The target was a response regulatory domain-containing protein from an unclassified Loktanella.

Target sequence: MGHAGRNTRALIVEPDADLGRLWARHLEHLDIDVVLTATAPAAVTALEAGGFDVIVINLEQDNGSALAVADVASLRHPRANVVFVTSGRFFSDGSIFAFSGNARMMVQSTTPPDDLAQIVRHYGSGVSPADAVPQSPAKD

Starting minibinder: SLMLIFEIAAKLSKKLFELFRQLKKEVFEEGKDFKESAERLFDEFMSFFDEVIEENKEGVTKGEERELRRVFQKKFRNMAKYVERKKNQ

Predicted structure:
Amino acid sequence: MGHAGRNTRALIVEPDADLGRLWARHLEHLDIDVVLTATAPAAVTALEAGGFDVIVINLEQDNGSALAVADVASLRHPRANVVFVTSGRFFSDGSIFAFSGNARMMVQSTTPPDDLAQIVRHYGSGVSPADAVPQSPAKD
Amino acid sequence: SLMLIFEIAAKLSKKLFELFRQLKKEVFEEGKDFKESAERLFDEFMSFFDEVIEENKEGVTKGEERELRRVFQKKFRNMAKYVERKKNQ
């Protein structure tokens, strides 16, 4: 234990409890502290209670609510980076970056959990790259 | 409160998505002029914005209103730029 600082802290907003727990396990293997929430209001409550370095938001919930979580995060925790996750065709053309200034990345929900965990570790470390094109290649 | 700001932002985002789809329909399906459609929909969005803020004025500080306005005006401009870029491809 050569590091005395606190761990990276991540918030996950994922309605599917099994998927959320899967992601949390992989992040915890990287020594990331995870708060797992299933709804946008629960995520807002978590954001009010504490700070986060990175926020993972599944867009499968109400689209307005998912973006609103990112907006609230930018107001309360302006250094936190947002990673969106989608399983649908909304925003697959990269339009999410038009609607969210703190979005760093959008990935498919089928992204291997280890890859997602590395992406989250990267953006949880305080990196502020230019707005990104989705990291996963288009499937076709 | 942060929950109130979330509720306001969610309502504004829902409206923005509706106007995004409407802008795409007017430009790509109905052949309307991009600038005319974007300007009209911006005015519609900002009227809706003002209505939502007025409905919640006792719970929103002037600083919060100013930041929400800045954020959502930028979002509309970015969505309009996105549609314009797609039109020109």

All structures and outcomes here reflect a prediction model's view of the interface, not laboratory measurements.

The first mutant changed binder Phe6 to Leu and Phe17 to His, and ranked lower than its parent, the starting design. On the binder's first helix, Leu6 stayed near target Val44 and Ala68, trading Ser65 for Pro41 and Val72, while His17 lost target Leu67. Either mutation may have buried less hydrophobic surface.

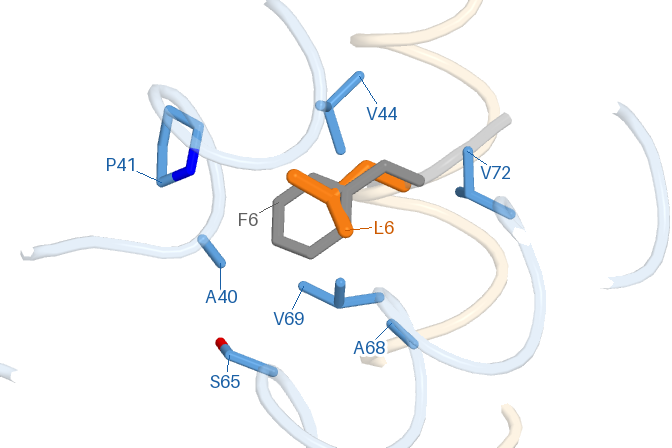
Phe6 to Leu among target Ala40, Val44, Ala68 and Val69, with the old side chain gray, the new one orange and the target blue. In every panel, a dashed line is a polar contact in that particular model; the text goes by what most predictions agree on, which may be fewer bonds.

Met3 to Glu with Lys75 to Asp made a far poorer predicted binder. Lys75, on the third helix, had formed a salt bridge with target Asp71 and a hydrogen bond to the backbone of target Phe99. Aspartate lost both and brought like charges together, a likely penalty. Glu3 also gave up methionine's nonpolar contacts with target Pro41 and Val44.

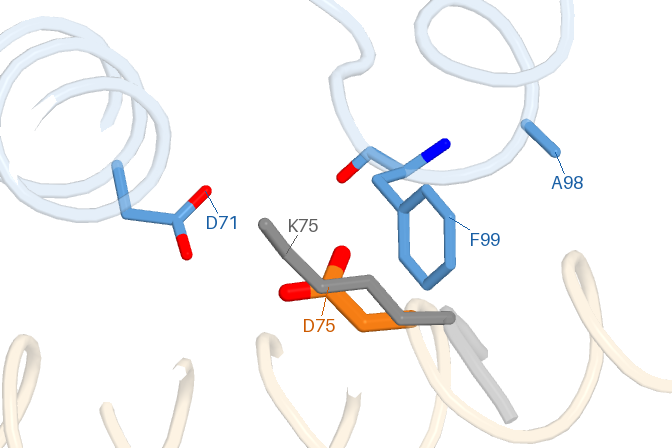
Lys75 to Asp beside target Asp71, Ala98 and Phe99.

Changing Ala9 to Ile was predicted to destabilize the complex. The larger side chain kept target Ala68 and reached Asp71, but elsewhere binder Asn78 left target Ala98, and binder Tyr82 lost its hydrogen bond to target Asp93. Extra bulk here may have shifted how the binder sat.

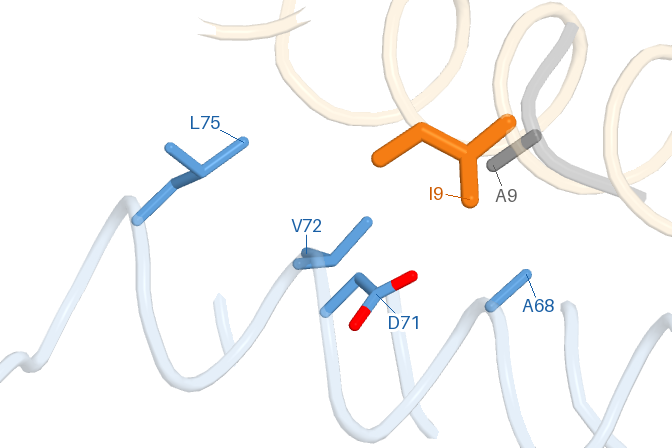
Ala9 to Ile near target Ala68 and Asp71.

A large predicted loss followed Leu16 to Asn with Lys75 to Ile. Leu16 had rested against target Phe99, which the polar asparagine only grazed. Ile75 still met that ring but could form neither lysine's salt bridge nor its hydrogen bond. Both mutations plausibly contributed.

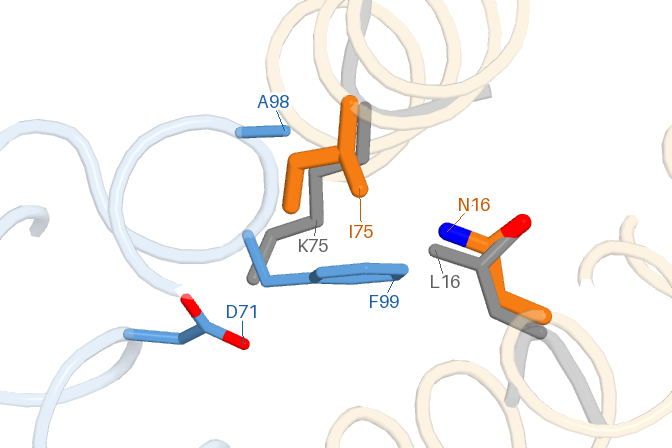
Leu16 to Asn and Lys75 to Ile around target Asp71 and Phe99.

With Phe6 to Met and Phe20 to Asp, the design was less likely to bind, by the model. Met6 retained much of the patch around target Val44 but lost Ser65 and Val69. Phe20 had covered target Ser95 and Phe99, whereas Asp20 found no lasting partner, and binder Phe17 also left Phe99. Uncovering that ring may explain part of the loss.

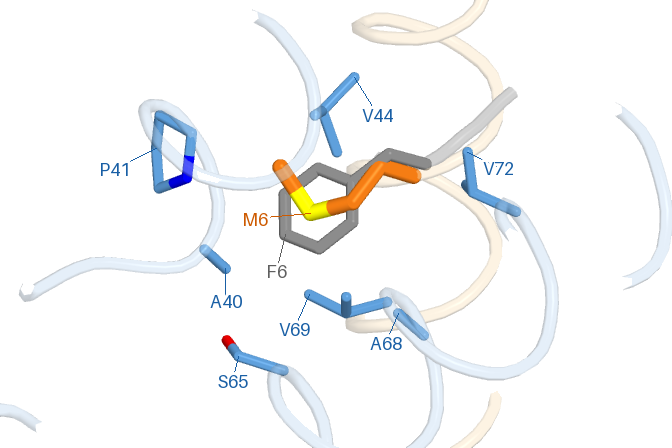
Phe6 to Met among target Val44, Ser65, Ala68 and Val69.

Arg21 to Leu with Tyr82 to Phe gave a better predicted binder, which became the parent. Phe82 lacked the hydroxyl that had bonded to target Asp93, but lay along Asp93, Gly94 and Ser95, while binder Lys24 gained a salt bridge to Asp93. Neither residue at position 21 touched the target consistently. The rearrangement around Asp93 may have helped, though the mutations were not separated here.

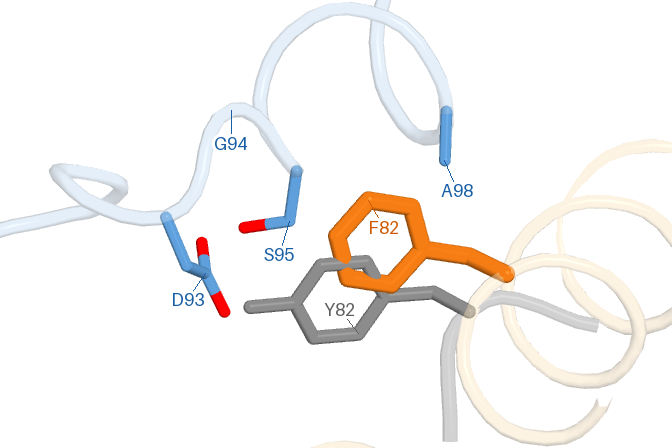
Tyr82 to Phe against target Asp93, Gly94 and Ser95.

On that parent, Phe17 to Ile and Glu67 to Ala ranked higher, and both were carried forward. The branched Ile17 kept target Phe90 and Phe99 and exchanged Phe91 for Asn63 and Leu67. Binder Leu21 now reached target Phe90, and binder Lys14 paired with target Asp62. Binder position 67 only brushed target Leu75 before and after, so the contacts suggested a closer fit along the first helix, without proving which mutation mattered.

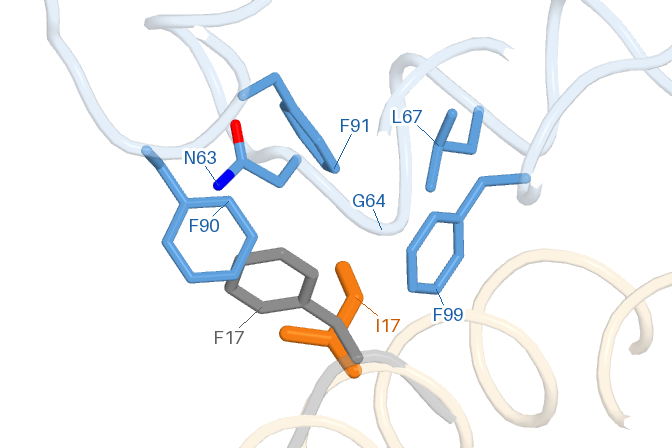
Phe17 to Ile among target Asn63, Leu67, Phe90, Phe91 and Phe99.

Lys75 to Ala, combined with reverting Phe82 to Tyr, produced a predicted loss. Tyrosine recovered its hydrogen bond to target Asp93, but alanine could not replace lysine's links to target Asp71 and the Phe99 backbone. This fitted the earlier losses on removing Lys75, although the reversion could also have contributed.

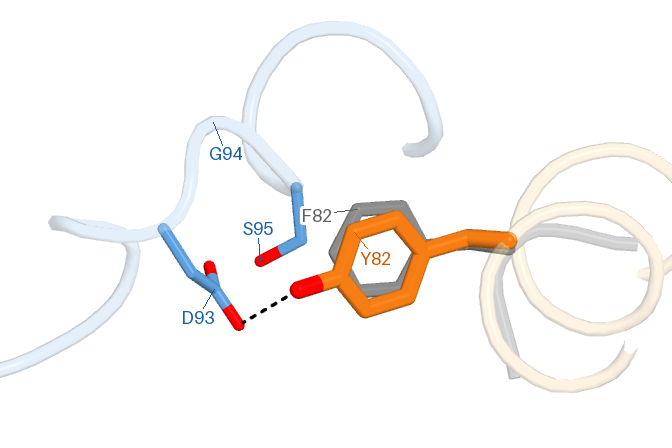
Phe82 to Tyr beside target Asp93, Gly94 and Ser95.

The single mutation Ser13 to Asn was predicted to stabilize the complex and was kept in the parent. Asn13 preserved serine's contacts with target Gly64 and Leu67 and added a hydrogen bond to Asp71. Its longer side chain probably put a donor within easier reach of the carboxylate already held by binder Lys75.

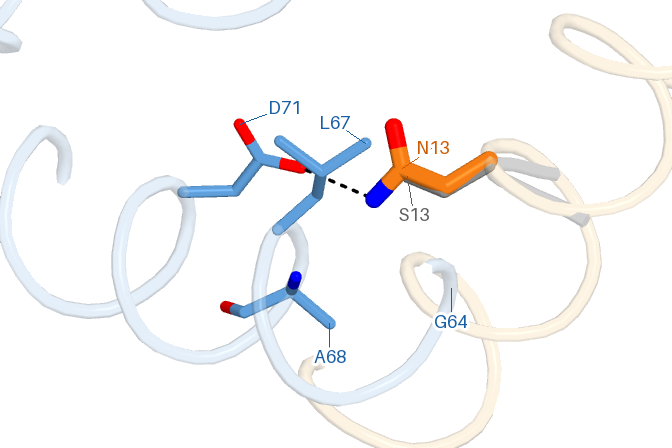
Ser13 to Asn near target Gly64, Leu67 and Asp71.

The mutant carrying Met3 to Ile and Asn13 to Leu ranked below this new parent. Ile3 touched target Pro41 and Val44 just as methionine had. Leu13 lay against target Leu67 and Ala68 but could not hydrogen bond to Asp71, making it the more likely source of the loss.

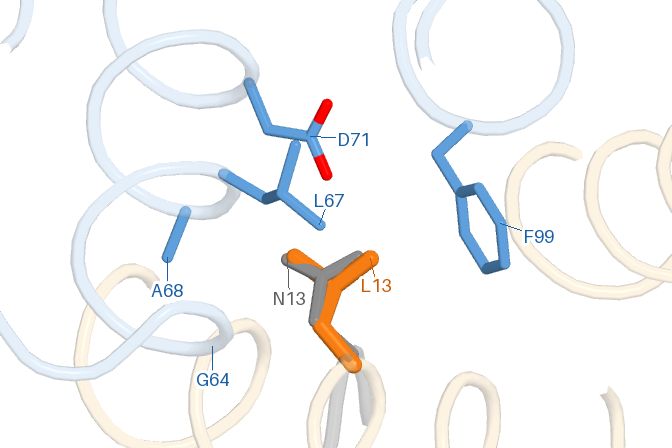
Asn13 to Leu near target Gly64, Leu67, Ala68 and Asp71.

Lys14 to Ala with Leu68 to His left predicted binding about the same. Binder position 14 only skimmed target Gly64 with either side chain, and His68 lost leucine's marginal contact with target Leu75. Both positions appeared peripheral in this parent, which was retained.

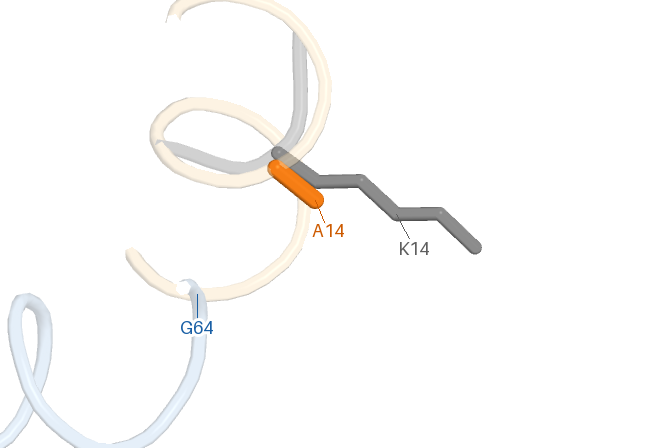
Lys14 to Ala beside target Gly64.

Leu16 to Ile ranked level with the parent and was not adopted. Both isomers leaned on target Phe99, suggesting that this contact tolerated a change in branching when size and hydrophobicity were preserved.

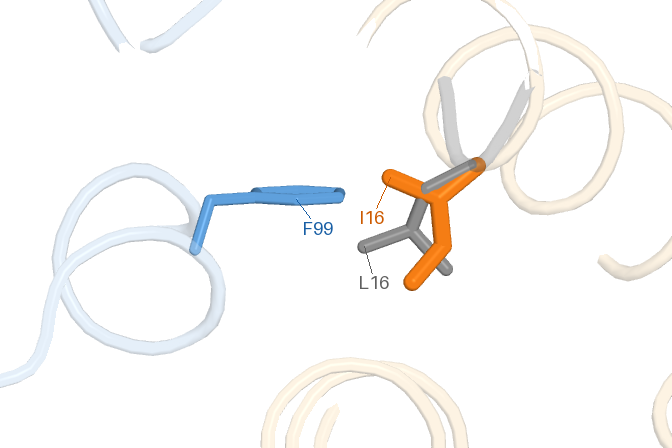
Leu16 to Ile against target Phe99.

Neither a predicted gain nor a loss came from Asn78 to Lys with Phe82 to Asn, so the parent stayed. Lys78 kept target Ala98 and added a hydrogen bond to the backbone of target Phe97. The smaller Asn82 retained target Ser95 but lost Asp93 and Gly94. The effects may have cancelled, or both may have been small.

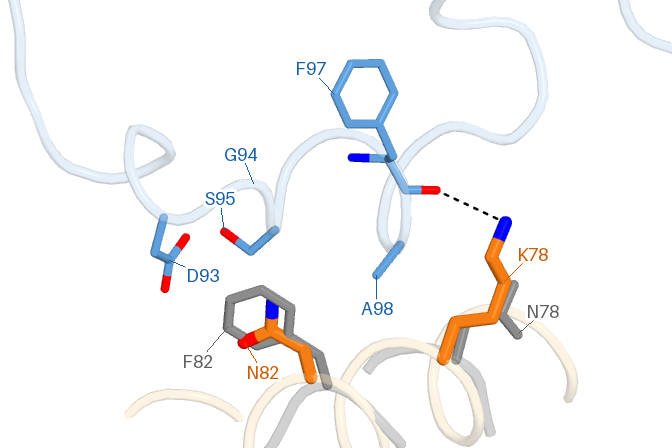
Asn78 to Lys and Phe82 to Asn along target Asp93, Ser95, Phe97 and Ala98.

Phe6 to Trp with Lys14 to His was about as likely to bind as the parent, by the model, and was set aside. Trp6 preserved phenylalanine's contacts and hydrogen bonded to the backbone of target Ser65, while His14 bonded to target Asp62. The site evidently accommodated a larger ring, but the contacts did not explain why the added bonds brought no gain.

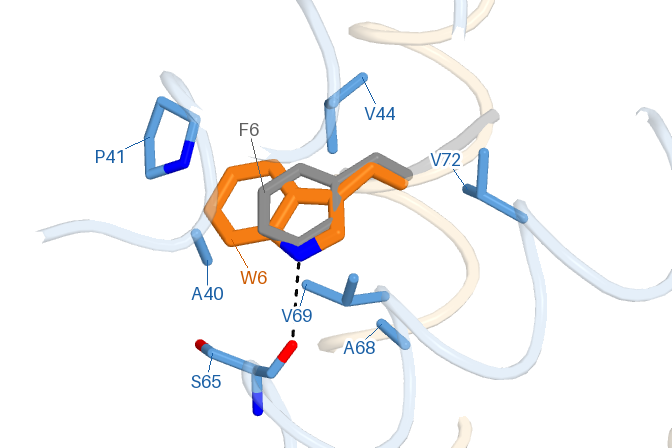
Phe6 to Trp among target Ala40, Val44, Ser65 and Val69.

The ranking held steady for Ala67 to Phe with Phe82 to His, and neither was kept. Binder Phe67 reached target Ser74 and Leu75, while His82 hydrogen bonded to target Asp93 and lost Gly94. Extra coverage at this edge seemed to offer little, unless the histidine offset it.

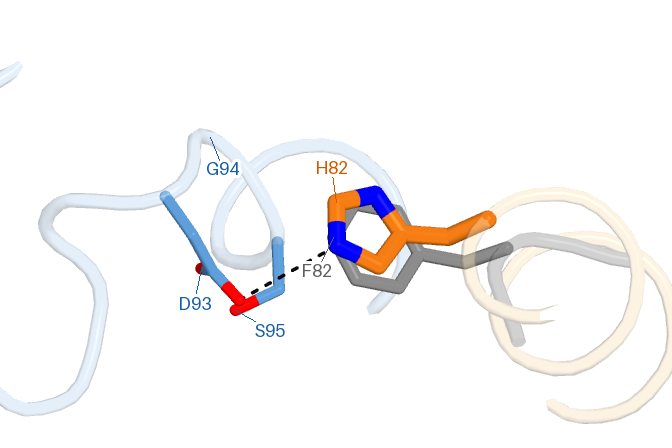
Phe82 to His beside target Asp93, Gly94 and Ser95.

Phe6 to Tyr with Lys75 to Arg yielded a poorer predicted binder. Tyr6 kept the ring's contacts and added a hydrogen bond to target Ser65, and Arg75 reproduced lysine's interactions. Binder Leu2 lost target Leu47, but that had also happened in a neutral mutant, so the contacts offered no clear explanation.

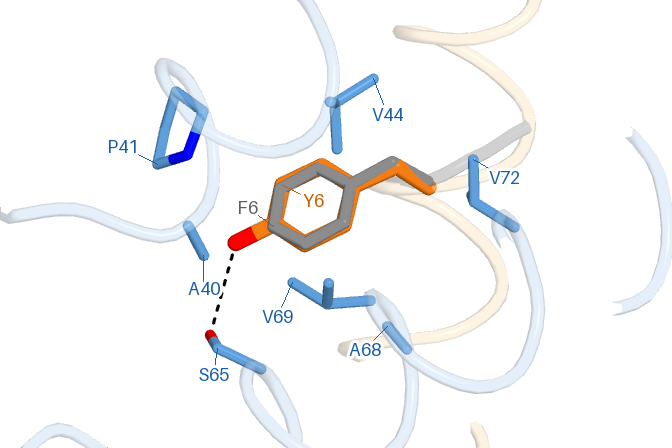
Phe6 to Tyr among target Ala40, Val44, Ser65 and Val69.

Leu2 to Val with Lys14 to Ala made no appreciable difference to predicted binding, and the parent remained. The shorter Val2 held target Glu48 and Arg76 but no longer reached Val44, Leu47 or Val72, while Ala14 stayed at the fringe near target Gly64. Those hydrophobic contacts at the tip of the helix appeared dispensable.

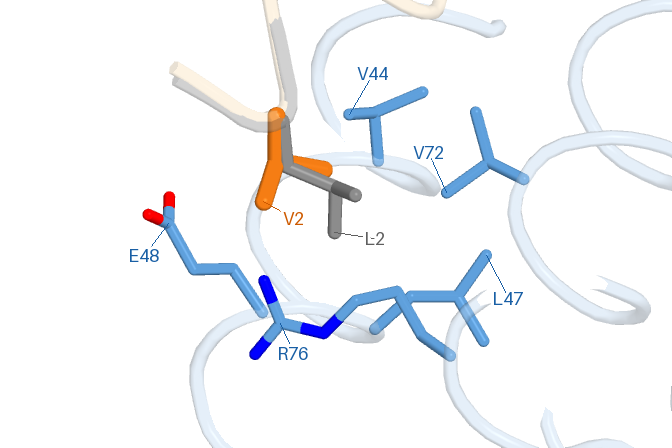
Leu2 to Val near target Val44, Leu47, Glu48, Val72 and Arg76.

The best design overall was the Ser13 to Asn mutant, which also carried Phe17 to Ile, Arg21 to Leu, Glu67 to Ala and Tyr82 to Phe. It ranked far higher than the start, and its interface was predicted with confidence.

Final sequence: SLMLIFEIAAKLNKKLIELFLQLKKEVFEEGKDFKESAERLFDEFMSFFDEVIEENKEGVTKGEERALRRVFQKKFRNMAKFVERKKNQ

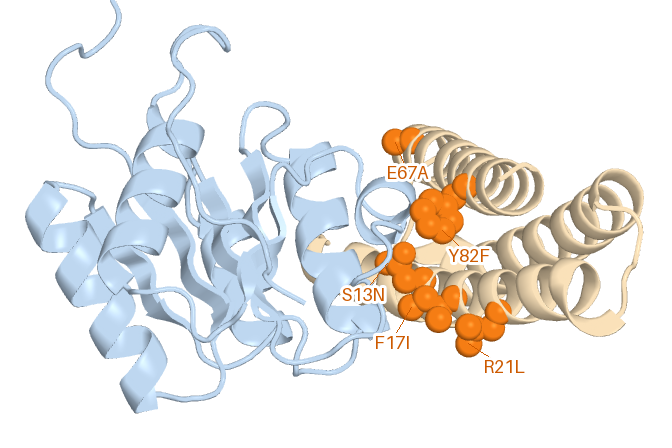
The whole final complex, with the target pale blue, the binder pale orange and the side chains that differ from the start as orange spheres.

The predictions favored a binder that covered two hydrophobic areas of the target and supplied polar partners to its Asp71. At the helical patch around target Val44, Ala68 and Val69, they favored Phe at binder position 6, with Trp tolerated, and a small Ala at 9. Around target Phe90 and Phe99, the preferred design offered nonpolar side chains: Leu or Ile at 16, Ile17, Phe20, Leu21 and Met79. Target Asp71 was best served by a hydrogen bond from Asn13, the only gain traced to a single mutation, and a salt bridge from Lys75. Binder Phe82 suited the stretch from target Asp93 to Ser95, although His and Asn were tolerated in paired mutants, and binder positions 2, 14 and 68 appeared permissive.

The predictions argued against the bulk of Ile at position 9. With less certainty, since these mutations came in pairs, they also disfavored polar or acidic residues facing target Phe99, Leu at 13, and Leu, Met or Tyr at 6. Every mutant that replaced Lys75 ranked lower, and the one that put a negative charge there, beside target Asp71, ranked far lower.